The target was a bacterial LytTR family transcriptional regulator.

Target sequence: MHSQYCTSGKIPGKVFIKDGERCWIVNPDEIFLLESERNYSRVYFQNNKPLVYKSLIAVEGRIDPSKFVRVNRRQIINLDFIKSTRMSPDSSMILILQNGATVEVSRRNVQRLKSVLSF

Starting nanobody, numbered sequentially along the chain: QVQLVESGGGLVQSGDSLRLSCTASGRLSDFYLAGWYRQAPGKRRELVADIGVQGDTIYADSVKGRFTISRDNTKDTVYLQMNSLKPEDTAVYYCNAQKSGEEPDYWGKGTQVTVSS

A model of the two together, with the target as the first chain:
């Protein structure tokens, strides 16, 4: 099996995402959602959602903070994929992503997100 | 299970400084958020400050400019430097930390800070 052919750092501007025997070479700008799943992170891009053995905290330390933002204890989103926003009754914020998915921004993270999105 | 232990509280005079420490029995770097809350007698527990994985901080309006939160993952410790203390800062100060996922928040037992006029 060729699980070892997926190595990082060989293609400028791309990341290697490995899930078992499968490997993707991904433009980070195509990743729209990162989600905590126990000791793993689920990485969403296009129609794929591989599970990588790296905690969301570890992933957060390695991604571009100008393009990605932590929105709650389970999820990091790509700012370029936000379609719209609205406020929830408890003063948290709801994001609607380009693919129609909804993501709740915890109250702690609302002010940070507003400052990033402000015009 | 991770325990959070606060230290550094005490009785000080108005205008004094105090530094609180919160040490985790596990790796503090496993927490996406760590911070300090306080509760004065007869009042609700309120956020004082927190600090995220990338060093981003939030402060309550009542402490902005006077308090500074920091963390040292090599010592598994979160600090709250409290300057220009006022009698209204008197409270029990609690350390709080949150992991990614759906785990409950972790809380310390609290440390008393009393500021006399």
């Amino acid at each position: 099996m060729h699980s070892q052919y997926c190595t990082s750092g060989k293609i400028p501007g791309k990341v290697f995402i490995k899930d078992g025997e499968r490997c993707w070479i991904v433009n980070p700008d195509e990743i729209f959602l990162l989600e905590s799943e126990r000791n793993y992170s689920r990485v969403y891009f296009q129609n794929n959602k591989p599970l990588v053995y790296k905690s969301l905290i570890a992933v957060e330390g390695r991604i571009d903070p100008s393009k990605f933002v932590r929105v709650n204890r389970r999820q990091i989103i790509n700012l370029d994929f936000i379609k719209s926003t609205r406020m929830s009754p408890d003063s948290s914020m709801i994001l609607i992503l380009q693919n129609g998915a909804t993501v709740e921004v915890s109250r702690r993270n609302v002010q940070r997100l507003k400052s990033v999105l402000s015009f | 299970q991770v325990q959070l232990v606060e230290s550094g509280g005490g009785l000080v005079q108005s205008g004094d400084s105090l530094r609180l420490s919160c040490t985790a029995s596990g790796r503090l770097s496993d927490f996406y958020l760590a911070g300090w809350y306080r509760q004065a007698p007869g009042k609700r527990r309120e956020l004082v400050a927190d600090i995220g994985v990338q060093g981003d901080t939030i402060y309550a309006d009542s402490v902005k400019g006077r308090f500074t939160i920091s963390r040292d993952n090599t010592k598994d410790t979160v600090y709250l430097q409290m300057n220009s203390l006022k009698p209204e800062d008197t409270a029990v100060y609690y350390c709080n930390a949150q992991k990614s996922g759906e785990e409950p928040d972790y809380w310390g037992k609290g440390t008393q800070v009393t500021v006399s006029s």

All structures and binding outcomes here were computed rather than measured, and may be mistaken.

## Variant 1

Mutating Q to R at position 54 and S to R at position 100 gave a binder that ranked worse than its parent, the starting design. Q54 had hydrogen-bonded to the backbone of target E60, and S100 to target R70. The variant could not be placed reliably on the target, perhaps because R100 and target R70 repelled each other.

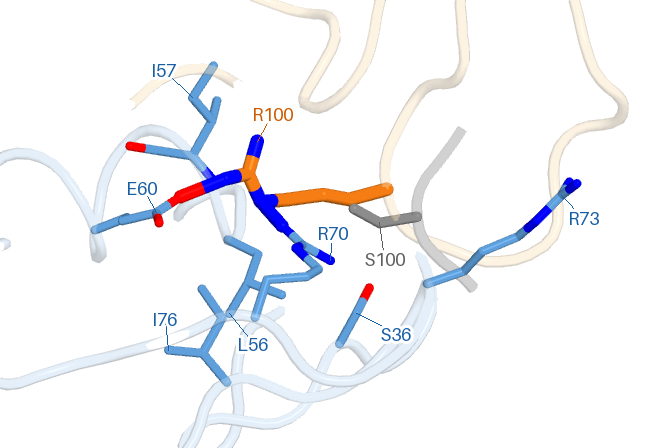
S to R at position 100 near target I57, R70 and R73, with the old side chain gray, the new one orange and target residues blue. Each close-up shows one of several predicted models, with close polar atoms joined by dashes; only those that persist from model to model count as bonds in the text.

## Variant 2

On its own, Q to R at position 54 ranked about level with the parent, which was retained. The arginine lay against target E60 and P65 and hydrogen-bonded to the backbone of target F68, while binder D56 lost its salt bridge to target R108. This tolerance pointed to R100 as the likelier problem in variant 1.

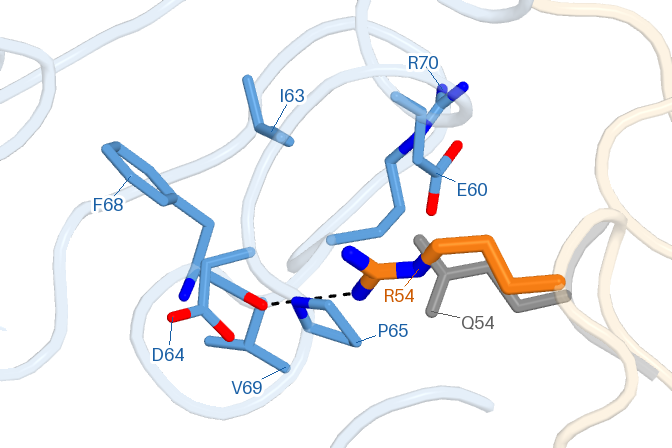
Q to R at position 54, beside target E60, P65 and F68.

## Variant 3

The design ranked worse with D to E at position 56 and K to Q at position 99. In the parent, D56 formed salt bridges with target R108 and R112, and the K99 backbone hydrogen-bonded to target R73. Glutamate preserved the charge, but no dependable complex emerged, and the two mutations' effects could not be separated.

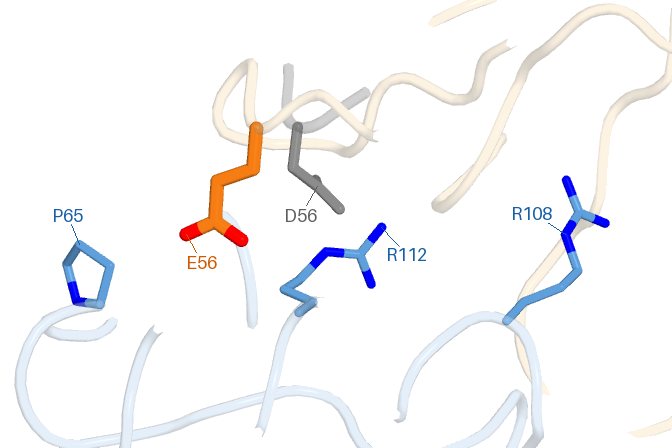
D to E at position 56, near target R108 and R112.

## Variant 4

A single mutation, D to T at position 50, ranked worse. D50 had rested against target R108 in a salt bridge. Neutral threonine could not supply that charge pairing, a plausible reason why the binding mode became uncertain.

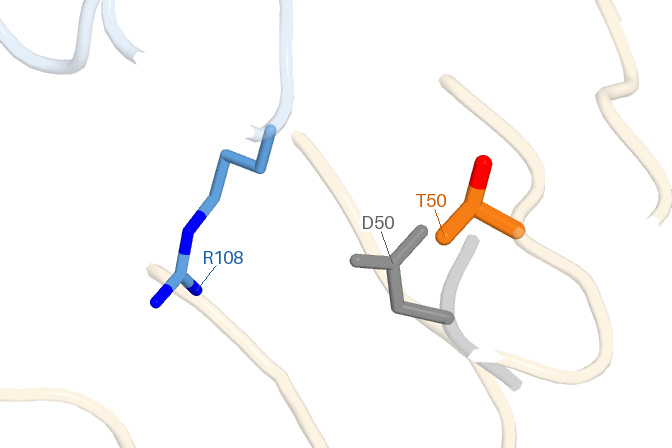
D to T at position 50, with target R108.

## Variant 5

Combining D to G at position 56 with I to T at position 58 made the design rank worse. Glycine removed the carboxylate that paired with target R108 and R112, and threonine shortened a side chain that lay against target R108. Either loss might have contributed, but the predicted arrangement was too uncertain to tell.

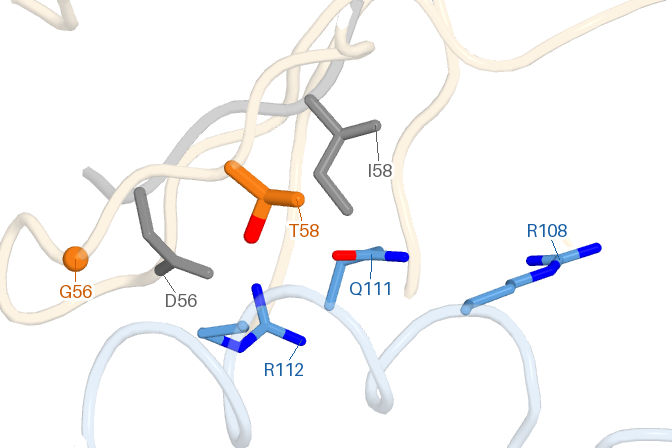
D to G at position 56 and I to T at position 58, near target R108, Q111 and R112.

## Variant 6

With S to D at position 100, the design ranked better and became the parent. The serine's hydrogen bond to target R70 gave way to a salt bridge, and the aspartate also touched target I57 and hydrogen-bonded to its backbone. A short acidic side chain apparently suited this site because it could engage both the arginine and the main chain.

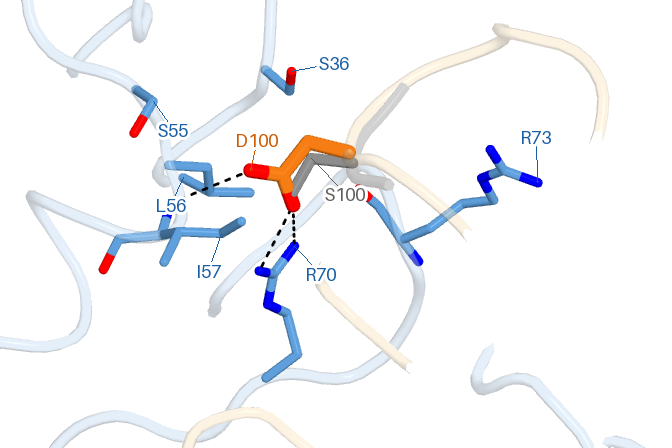
S to D at position 100, among target L56, I57 and R70.

## Variant 7

I to L at position 58, together with D to Y at position 105, ranked far worse than the new parent. Binder I58 had only grazed target R108, whereas D105 had formed a salt bridge with target R73. Losing that bridge seemed the likelier cause, although neither mutation was isolated and no reliable structure resulted.

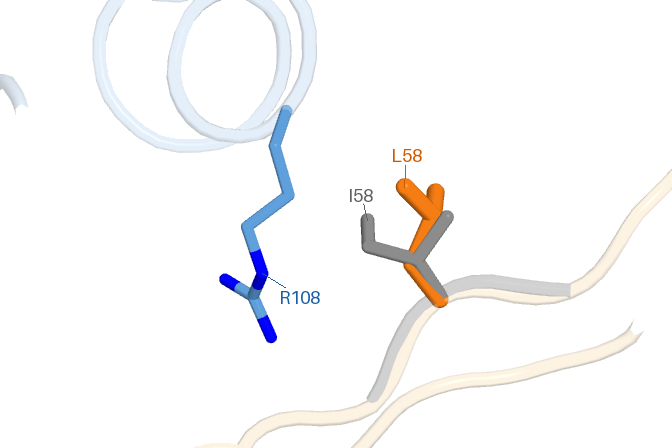
I to L at position 58 near target R108, with the variant overlaid on the parent's pose.

## Variant 8

The variant carrying Y to Q at position 32 and I to R at position 51 ranked far worse. Y32, in CDR1, had contacted target I57, R70 and R73 and hydrogen-bonded to target N109, while I51 had no consistent partner. Removing the ring or introducing a long, charged side chain could each have left the binder without a clear placement.

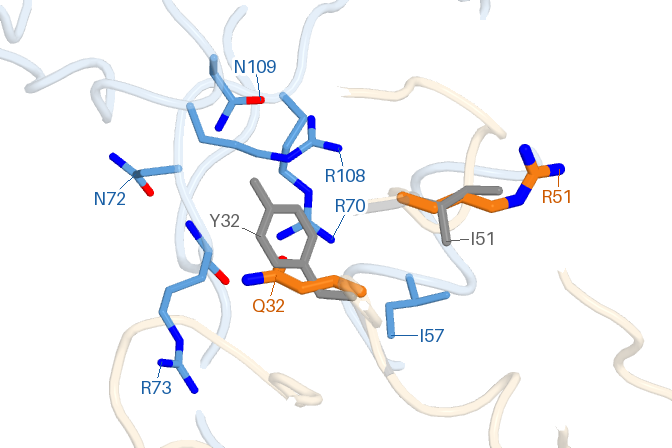
Y to Q at position 32 and I to R at position 51, overlaid on the parent's pose with target I57, R70, R73 and N109.

## Variant 9

Y to M at position 32 and E to L at position 103 together ranked far worse. Methionine lacked the ring and hydroxyl of Y32, and leucine replaced an acid whose backbone had hydrogen-bonded to target R73. The complex was poorly defined, again suggesting a need for the tyrosine without proving it.

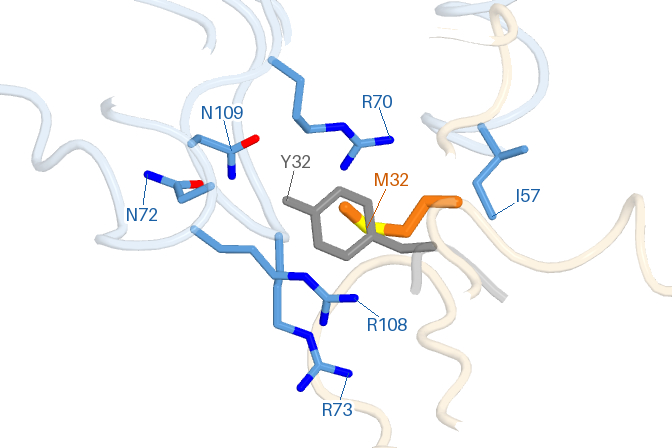
Y to M at position 32, among target I57, R70, R73 and N109.

## Variant 10

After mutation of F to G at position 31 and G to D at position 101, the design ranked far worse. F31 had only brushed target I57, but G101 had shared a main-chain hydrogen bond with target R73. No convincing complex was found. A side chain at 101 may have disturbed the CDR3 backbone, or losing F31 may have loosened CDR1.

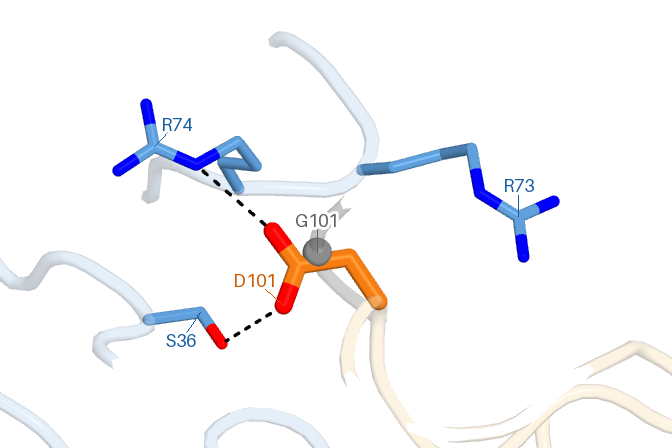
G to D at position 101, near target S36, R73 and R74.

## Variant 11

Pairing G to Y at position 52 with D to N at position 100 produced a variant that ranked worse. Asparagine kept the shape of D100 but lacked the charge for its salt bridge to target R70. G52 had made no regular contact, though tyrosine could have crowded its neighbors. The binder's placement was too doubtful to distinguish these explanations.

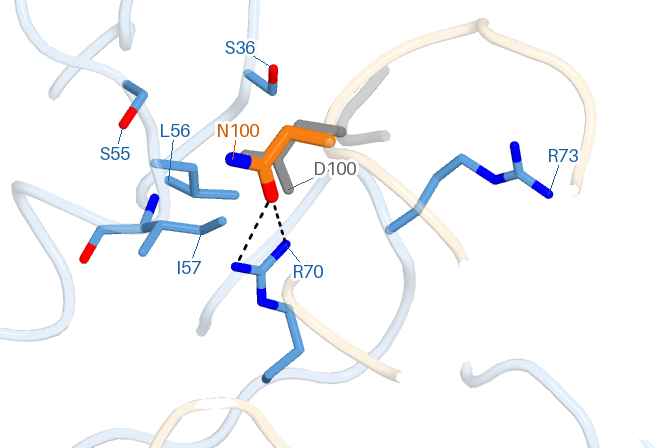
D to N at position 100, beside target I57 and R70.

## Variant 12

D to N at position 100, this time with D to I at position 105, ranked far worse. The mutations neutralized the binder's salt-bridge partners for target R70 and R73. The absence of a well-defined complex fitted the idea that CDR3 relied on negative charge against these arginines.

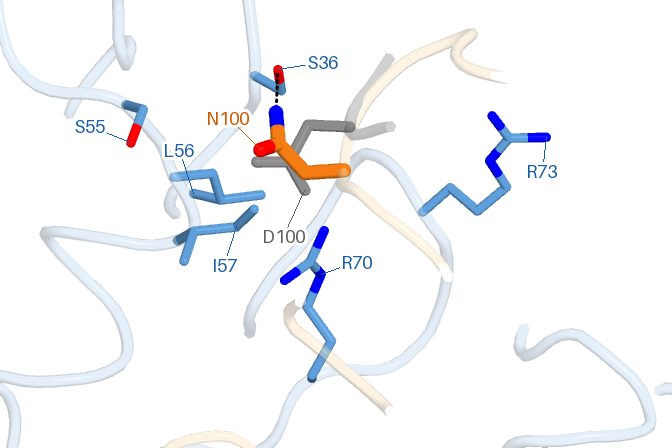
D to N at position 100, with target I57, R70 and R73.

## Variant 13

Two conservative mutations, L to I at position 33 and E to D at position 103, ranked better, and both were carried forward. Residue 33 still leaned on target R108, and the backbone of residue 103 still hydrogen-bonded to target R73. These unchanged contacts did not explain the gain or show which mutation supplied it.

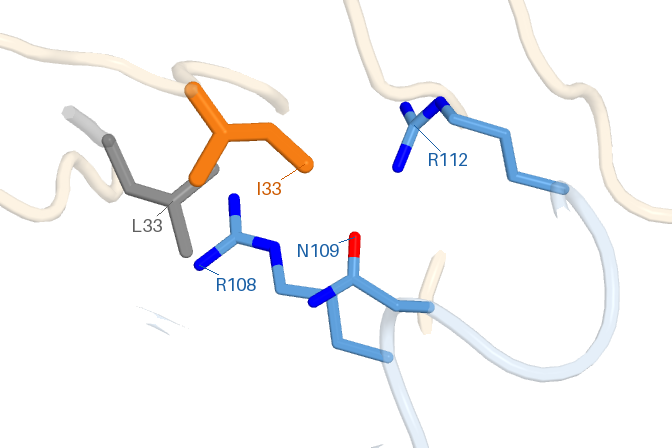
L to I at position 33, near target R108, N109 and R112.

## Variant 14

The design with Q to I at position 54 and I to V at position 58 ranked better and became the parent. I54 kept the glutamine's contact with target P65 but gave up hydrogen bonds to the backbone of target E60 and I63. V58, like the isoleucine before it, lay against target Q111 and R112. Nonpolar packing on the proline may have sufficed at 54, but the improvement belonged to the pair.

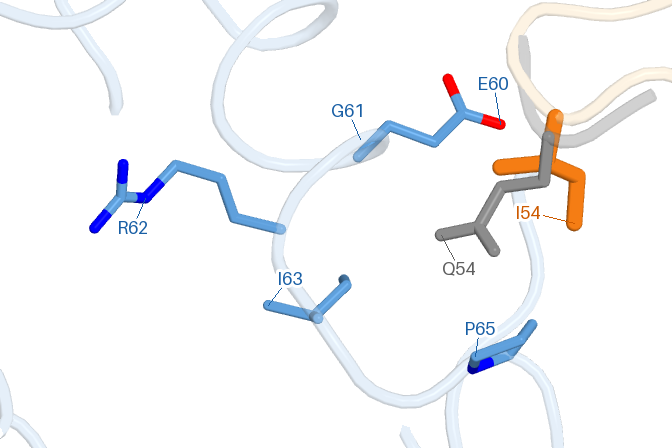
Q to I at position 54, beside target E60, I63 and P65.

## Variant 15

S to G at position 29 and Y to H at position 59 left the ranking essentially unchanged and were not kept. Residue 29 only skimmed target I57 in either form, and residue 59 had no lasting target contact. Binder D50 gained a salt bridge to target R112 without evident benefit.

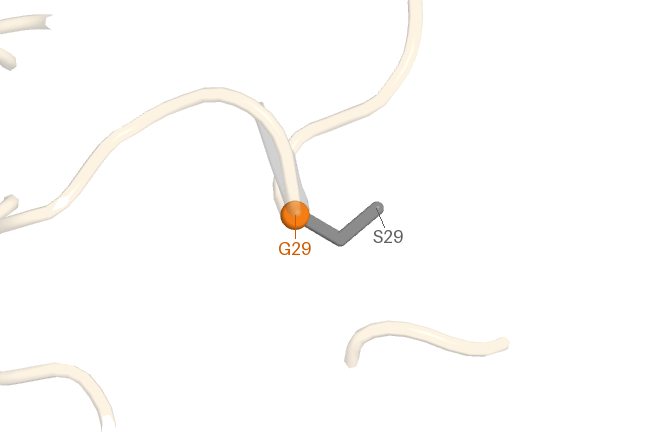
S to G at position 29, with no target residue close enough to draw.

## Variant 16

D to S at position 56, combined with Y to H at position 59, ranked about the same, so the parent stayed. Serine remained against target R112, with a hydrogen bond replacing the salt bridge, and H59 found no steady partner. Binder D50 picked up a bridge to that arginine, possibly compensating.

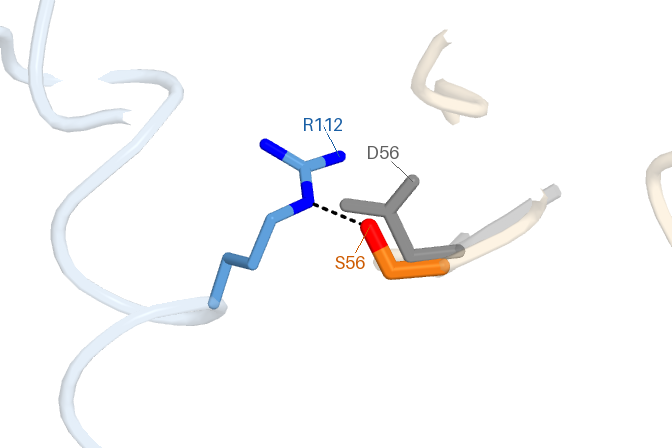
D to S at position 56, with target R112.

## Variant 17

Reverting I to L at position 33 while mutating Q to E at position 98 made the design rank far worse. L33 still touched target R108. Q98 had rested on that arginine, whereas E98 formed salt bridges with both target R73 and R108. The contacts did not account for the drop, although the cost of stripping water from a new charge may have played a part.

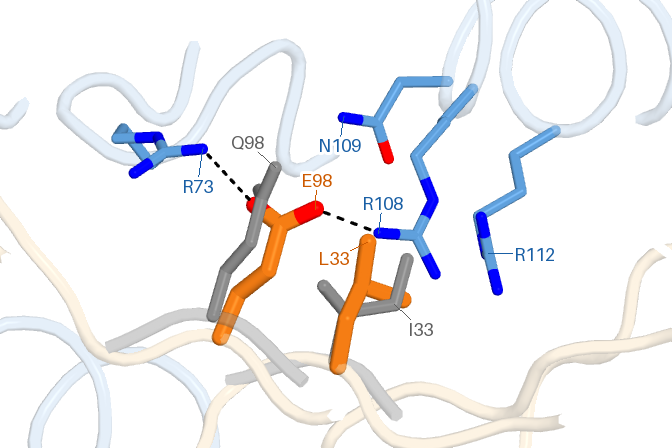
I to L at position 33 and Q to E at position 98, near target R73 and R108.

## Variant 18

With I to S at position 33 and P to I at position 104, the variant ranked far worse. Serine exchanged packing against target R108 for a hydrogen bond, and binder Y32 lost its hydrogen bond to target N109. Residue 104 scarcely reached target R73 in either form. Lost nonpolar contact or lost proline rigidity may have outweighed the polar contacts gained elsewhere.

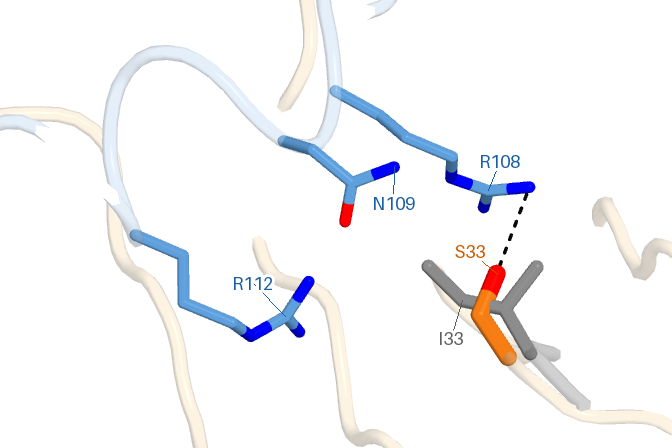
I to S at position 33, beside target R108, N109 and R112.

## What the predictions favored

Variant 14 was the best design and ranked far better than the start. It carried the new residues I33, I54, V58, D100 and D103, and its interface was predicted with confidence.

Final sequence: QVQLVESGGGLVQSGDSLRLSCTASGRLSDFYIAGWYRQAPGKRRELVADIGVIGDTVYADSVKGRFTISRDNTKDTVYLQMNSLKPEDTAVYYCNAQKDGEDPDYWGKGTQVTVSS

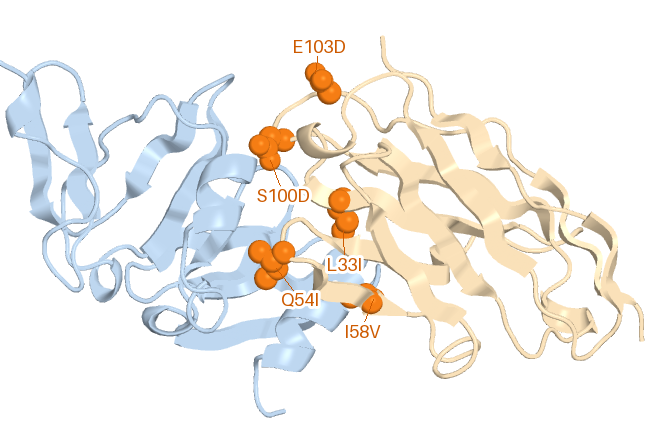
The final complex, with the target pale blue, the binder pale orange and side chains that differ from the start as orange spheres.

The predictions favored short acids placed against particular arginines: binder D50 with target R108, D100 with target R70, and D105 with target R73. Single mutations supported the first two pairings. Around them, the preferred binder had an aromatic Y32 against target I57, R70 and R73, a branched nonpolar I33 against target R108, and backbone hydrogen bonds from G101 and D103 to target R73. Nonpolar I54 and V58 met target P65 and target Q111 and R112, respectively. The evidence for these surrounding positions came from paired mutations and was less certain. Position 54 also tolerated arginine, and position 56 accepted aspartate or serine opposite target R112.

The rankings argued against neutralizing the three key aspartates, putting arginine at 100, or accepting combinations that replaced Y32, I33 or G101. Extra acid was not automatically favored: variants with aspartate at 101 or glutamate at 98 ranked far worse despite the positively charged target surface.